Interviewer: A phenylalanine stands out in one of this target's loops, its aromatic ring close in sequence to several lysines. The protein is a LexA DNA binding domain-containing protein from Eubacteriales, and the binder is a nanobody, numbered sequentially rather than by an antibody scheme.

The target sequence is: MQKHPPRNHEKRIQIMEYMLNFATEQGRQPSVREIGIAAGLQSTSTTAGYLKRMVNEGLLAKSEKAKRSYFVTGYAAEMLRGKAS

The starting nanobody is: EVQLVESGGGLVQPGGSLRLSCAASGFTLTSYTMAWFRQAPGKEREGVSGIWTVLGLTYYADSVKGRFTISSDNAKNTVYLQMNSLRPEDTAVYYCARPGEPIWGPVREELFDYWGKGTLVTVSS

Computed backbone of the complex, before any changes:
């Protein structure tokens, strides 16, 4: 059985790493627009779709305290750490 | 019940050092962002540093970069703030804080729900 890793995994990792680095460096979460530019996505609508799917997958969360902001979850952090070891 | 207890504050001369501790109970330290905030008299509380130990991520405000180091001892469920080269403007009550959700994000007061009572640091000649 010959299967490629889903292309969505690479983009998801790219987005999460960007968000983590951005928050560390800038002291705030990146906007949907900033994420889209960094990830090479064509529009804010396309980017929002990616982020919504990542929330449904448990990789991102929206905080009740900071609406309209997305955050990398502890679940995603554990997955990223496991891949790096 | 979530509890955060700060200790290690005191009076120190400029150029001196102090190490603050934040003993956490009621949750596993590594599941959350942990942060230090400070509030000087007459000023708003400001974020100082944050740590998310799962990924080894740390944050420092520009005013403390190179002088302060945040760390954790997960076995003791404790976060530390090593403060070196202290200046009079570092005088403040220092608070340990945790957000309501297990997320990595900016060290901003509105994102944090659990707070210690604070420990006073005075830097004076």

What do we know about the pair?

Designer: Every structure and outcome here comes from prediction, with nothing measured in the laboratory. The model cannot place the starting nanobody on the target with confidence. Each mutant is compared with the running best, initially this starting sequence.

Interviewer: What does W52F, in the nanobody's CDR2, do?

Designer: The predicted effect is negative. Phenylalanine keeps the aromatic character but has a smaller ring and no hydrogen bond donor. Neither version docks reliably, so I cannot point to a lost contact.

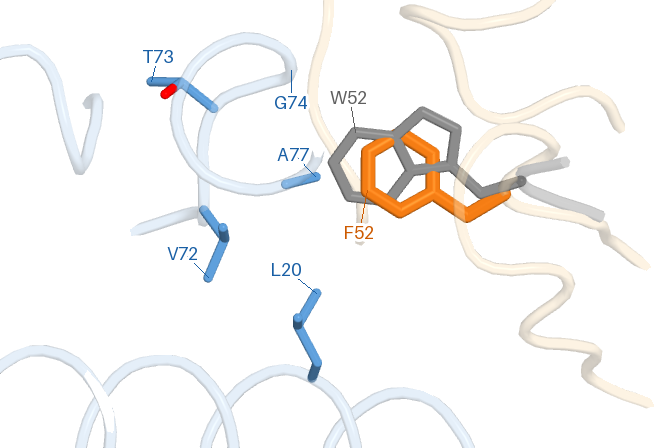
W52F near the target's Leu20, Val72, Thr73, Gly74 and Ala77, with the old side chain gray, the new one orange and target residues blue. In every panel, a dashed line is a polar contact in that particular model; the text goes by what most predictions agree on, which may be fewer bonds.

Interviewer: And L57P in CDR2 together with P106A in CDR3?

Designer: That mutant is less likely to bind, by the model. Proline restricts the backbone, so one loop may stiffen while the other loosens. Its placement stays uncertain, and the two effects cannot be separated.

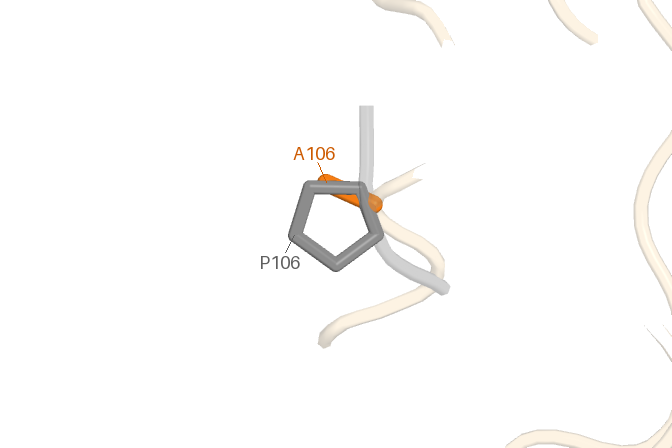
P106A, with the old binder overlaid on the new pose and no target residue close enough to draw.

Interviewer: How about L55I, in CDR2?

Designer: Computed binding goes down. Isoleucine is just as hydrophobic but branches nearer the backbone. Shape may matter here, though there is no dependable interface to confirm it.

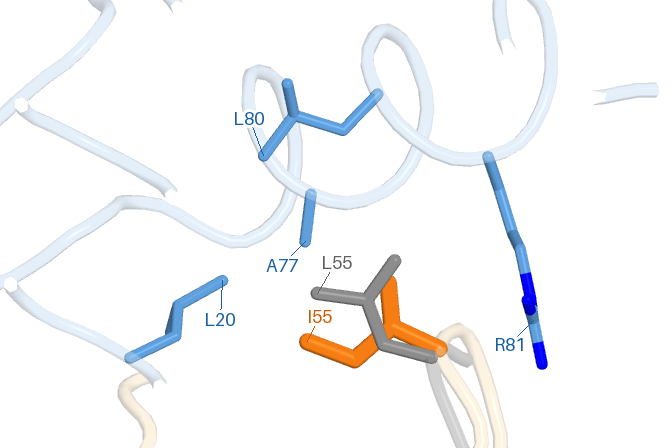
L55I beside the target's Leu20, Ala77, Leu80 and Arg81.

Interviewer: What happens with I103F, in CDR3?

Designer: It is predicted to be harmless, leaving things about level. A larger, flatter hydrophobic group does not settle the docking, and the running best keeps its isoleucine.

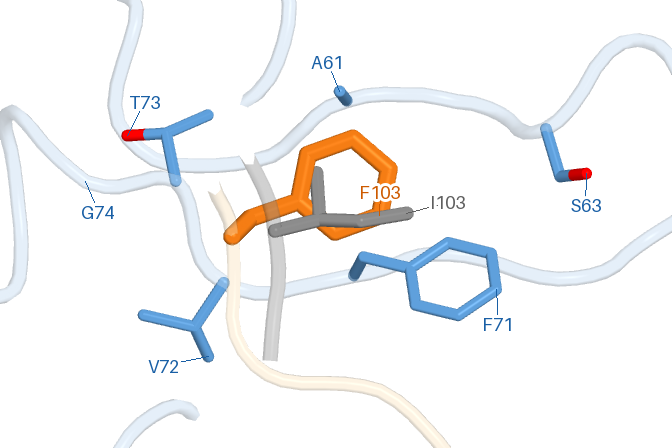
I103F near the target's Ala61, Ser63, Phe71 and Val72.

Interviewer: And D113A, toward the end of CDR3?

Designer: The substitution is predicted to be harmful. Alanine removes a negative charge, but with both complexes uncertain, I cannot name a partner that it loses.

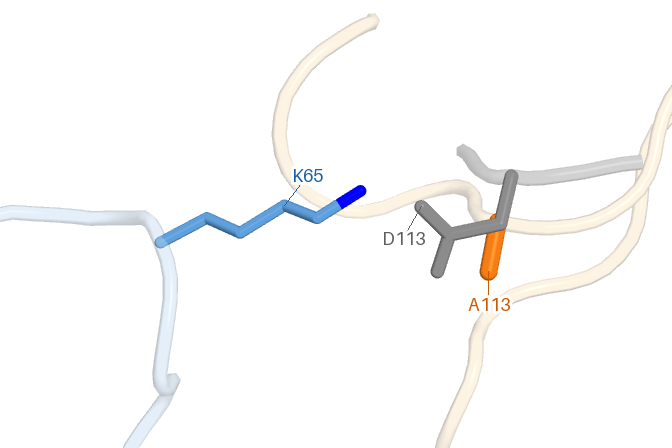
D113A with the target's Lys65.

Interviewer: What about G105R and P106K together in CDR3?

Designer: The pair has a negative predicted effect. Two long, positive side chains replace residues that often shape turns. Either charge or loop geometry could be responsible, and no trustworthy pose emerges to tell us.

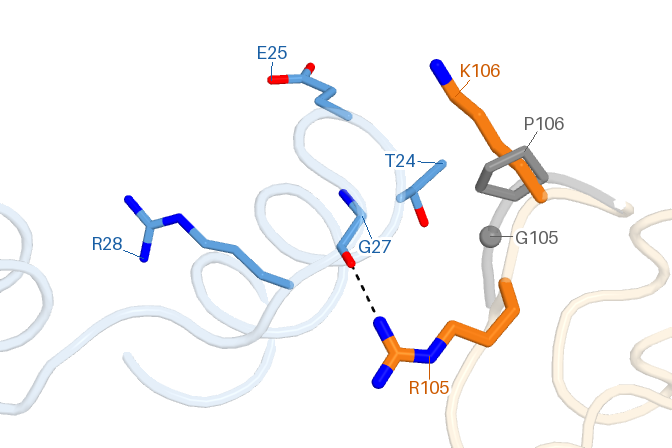
G105R and P106K near the target's Thr24, Glu25, Gly27 and Arg28, with the old binder overlaid on the new pose.

Interviewer: Back at position 103, how does I103R fare?

Designer: By the model, it is less likely to bind. Since phenylalanine is tolerated and arginine is not, this position may prefer a hydrophobic group. That inference rests on chemistry alone, as the placement is still unresolved.

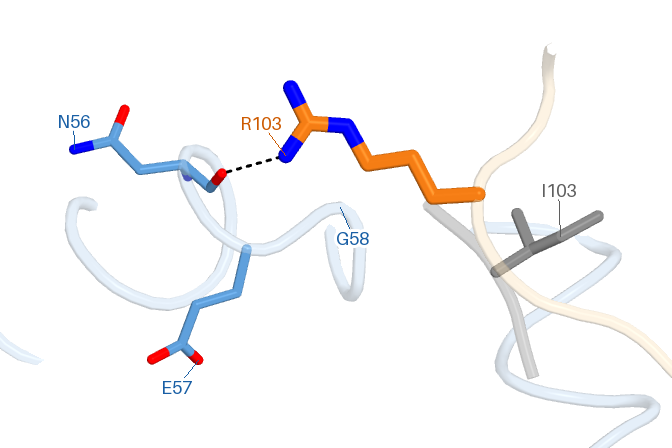
I103R near the target's Asn56, Glu57 and Gly58, with the old binder overlaid on the new pose.

Interviewer: And D113V?

Designer: Here computed binding goes down, again without a credible complex. Alanine and valine differ in size but both lack the carboxylate, which suggests the aspartate's charge or polarity is useful.

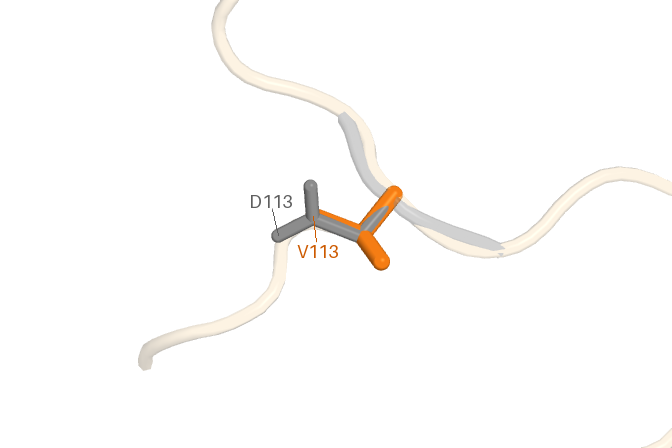
D113V, with the old binder overlaid on the new pose and no target residue within drawing range.

Interviewer: What does Y59R do in CDR2?

Designer: It is predicted to be harmful. A flat ring gives way to a flexible, charged chain, but there are no reliable contacts to explain the result. The starting sequence remains the running best.

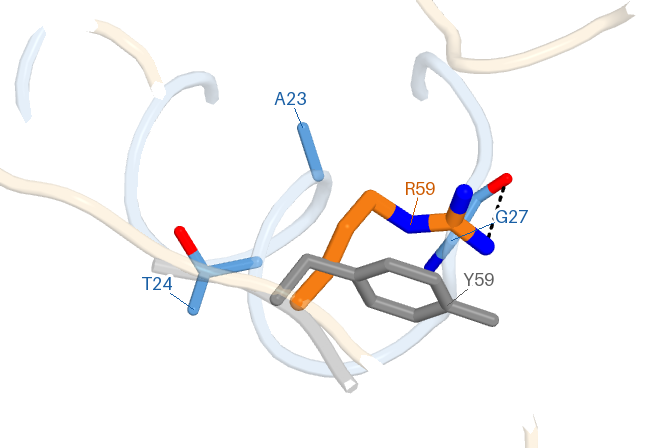
Y59R near the target's Ala23, Thr24 and Gly27.

Interviewer: How about G105S with V107T, both in CDR3?

Designer: Computed binding goes up sharply, and this becomes the running best. The nanobody now has a well-defined position. Its Ser105 rests against the target's Phe71, while its Thr107 lies against the target's Gly27 and hydrogen bonds to that residue's backbone.

Threonine is shaped much like valine but has a hydroxyl in place of one methyl, which suits a glycine's accessible backbone. Serine may also steady the loop, being less flexible than glycine. The substitutions arrive together, so neither gets sole credit.

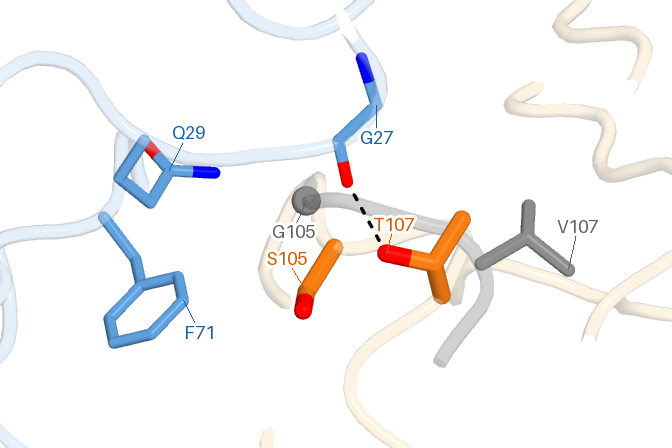
G105S and V107T with the target's Gly27, Gln29 and Phe71.

Interviewer: From there, what do T107V and L111F do in CDR3?

Designer: The predicted effect is strongly negative. Back as valine, position 107 loses the hydrogen bond to Gly27 and has no consistent contact. Leu111 sits against the target's Phe71, and the replacement phenylalanine keeps that contact while reaching the target's Lys65 and Ala66. The nanobody's Pro106 also meets Phe71 now, and Ser105 no longer does.

So the added contacts bring no net benefit. Losing the hydroxyl plausibly hurts, but the larger ring could also be displacing the loop. The running best keeps Thr107 and Leu111.

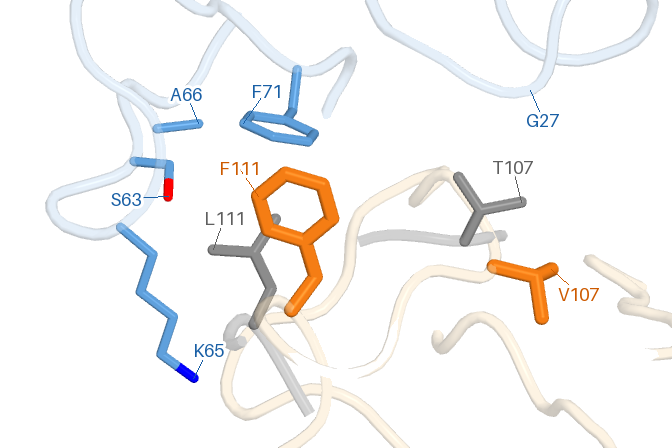
T107V and L111F with the target's Gly27, Lys65, Ala66 and Phe71.

Interviewer: What about S31T, in CDR1?

Designer: This mutant is more likely to bind, by the model, and takes over as the running best. Serine only grazes the target's Gly74 and Glu78, whereas threonine sits properly against both. Its extra methyl probably fills a small gap beside that helix, where glycine leaves room.

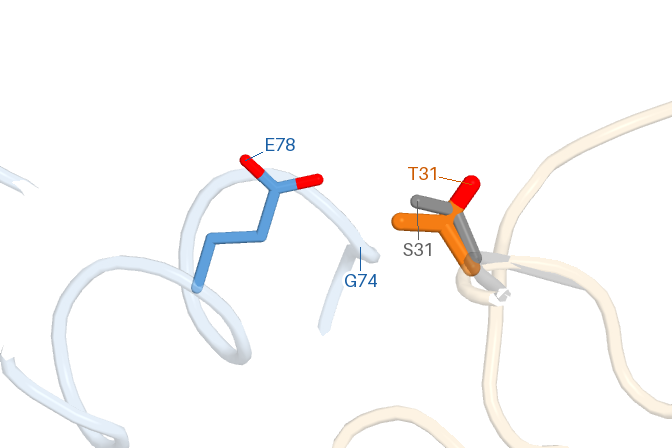
S31T against the target's Gly74 and Glu78.

Interviewer: And V54E, in CDR2?

Designer: It is predicted to be very harmful. Val54 lies against the target's Ala77 and Glu78. Glutamate gives up that packing and puts a negative charge near Glu78, so repulsion is a likely contributor.

The nanobody also seems to shift. Its Thr31 leaves Gly74 and Glu78, and its Trp52 leaves the target's Leu20. CDR3 gains contacts, with Trp104 on the target's Ala23, Pro106 on Gly27 and a backbone hydrogen bond from Thr107 to Gly27, but these do not compensate. Valine stays.

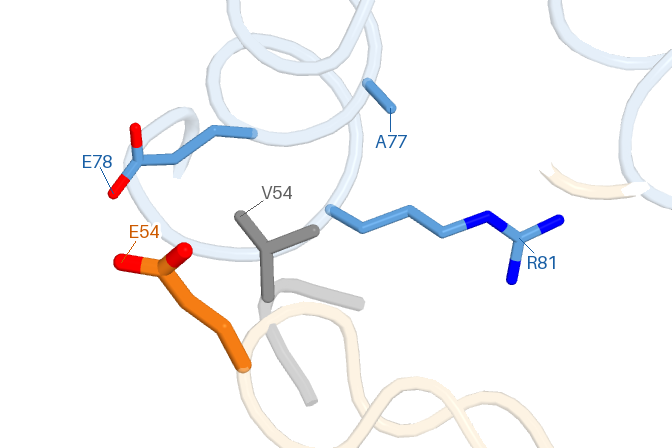
V54E beside the target's Ala77, Glu78 and Arg81.

Interviewer: How does V54A fare alongside Y59F, also in CDR2?

Designer: Computed binding goes down a long way. Alanine makes no lasting contact where valine meets Ala77 and Glu78. Phenylalanine keeps the tyrosine's contact with the target's Gly27 and adds Gln26. The nanobody's Leu55 picks up Glu78, and Pro106 and Thr107 make the same gains at Gly27 as in the previous mutant.

Thr31 again loses its contacts, and Trp52 again loses Leu20. That shared pattern suggests valine's hydrophobic bulk holds this side in place, although the missing tyrosine hydroxyl may matter too. Neither substitution is kept.

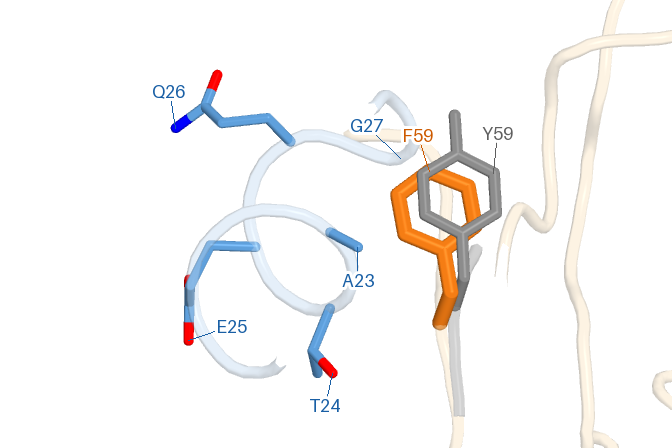
Y59F near the target's Ala23, Thr24, Gln26 and Gly27.

Interviewer: What about Y59I in CDR2 with D113P in CDR3?

Designer: The mutant is far less likely to bind, by the model, and can no longer be placed with confidence. In the running best, Tyr59 lies against the target's Gly27 and Asp113 forms a salt bridge with the target's Lys65. Isoleucine lacks the flat ring, while proline removes the charge and constrains the backbone. The salt bridge could explain why alanine and valine also fare worse at 113, but either substitution might drive this loss.

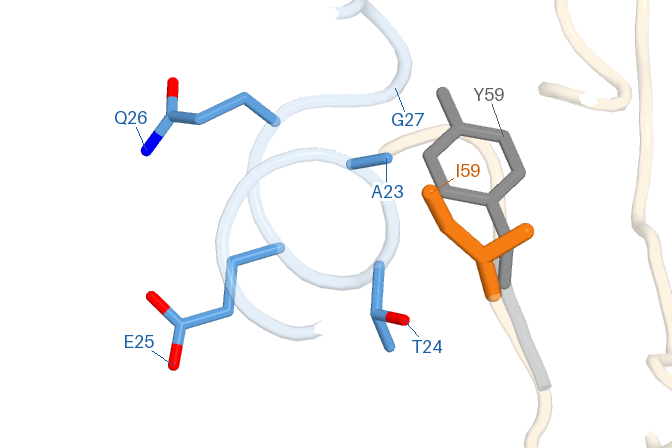
Y59I near the target's Ala23, Thr24, Gln26 and Gly27, with the mutant overlaid on the earlier design's pose.

Interviewer: And L57F, in CDR2?

Designer: Its predicted effect is large and negative. Both side chains touch the target's Leu20, but with phenylalanine the nanobody's Leu55 loses the target's Leu80. The rigid ring may push the loop out of position, though that modest contact change does not fully explain the drop. Leucine stays.

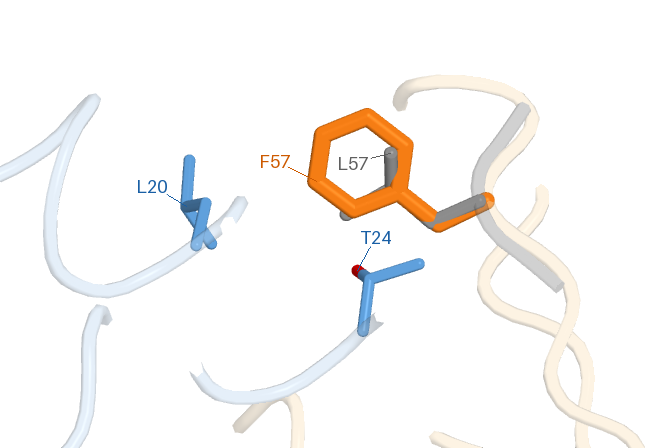
L57F beside the target's Leu20 and Thr24.

Interviewer: What does L111G do in CDR3?

Designer: This is predicted to be severely harmful, and the docking becomes uncertain. Glycine removes the side chain that rests on the target's Phe71 and makes the backbone more flexible. Either could unsettle CDR3, so Leu111 is retained.

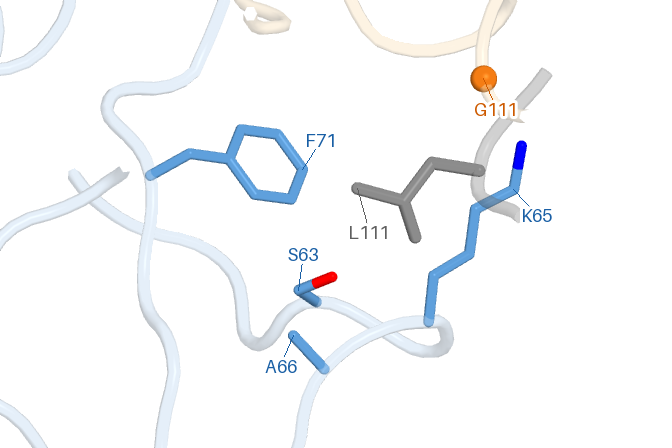
L111G near the target's Ser63, Lys65, Ala66 and Phe71.

Interviewer: Which design is best overall?

Designer: The one carrying S31T, G105S and V107T. By the model, it is far more likely to bind than the start, and its predicted interface is confident.

Its sequence is: EVQLVESGGGLVQPGGSLRLSCAASGFTLTTYTMAWFRQAPGKEREGVSGIWTVLGLTYYADSVKGRFTISSDNAKNTVYLQMNSLRPEDTAVYYCARPGEPIWSPTREELFDYWGKGTLVTVSS

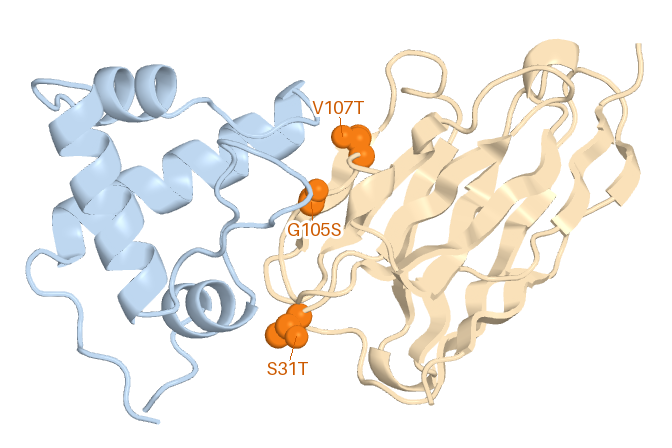
The final complex, with the target pale blue, the binder pale orange and side chains that differ from the start as orange spheres.

Interviewer: So what does this target want from a binder?

Designer: The predictions favor closely fitted hydrophobic side chains supported by well-placed polar groups. The target's Phe71 is covered by the nanobody's Ile103, Ser105 and Leu111. Its helical surface takes Trp52 across Leu20 and the stretch from Val72 to Ala77, Leu57 on Leu20, Val54 on Ala77 and Glu78, and Leu55 on Ala77, Leu80 and Arg81. Threonine at 31 fits against Gly74 and Glu78 better than serine.

Around the target's Gly27, they favor the ring of Tyr59 and the hydroxyl of Thr107, and opposite Lys65, the negative charge of Asp113. The nanobody's Trp104 lies on Leu20 and Thr24 and hydrogen bonds to Thr24, Gln29 and Val72. Its Pro102 bonds backbone to backbone with Gly74, and its Arg108 hydrogen bonds to Ser69, though these three positions are never varied.

The predictions argue against a negative charge facing Glu78, extra bulk at 57, arginine at 59 or 103, stripping down the hydrophobic side chains at 54 or 111, and giving up the aspartate at 113.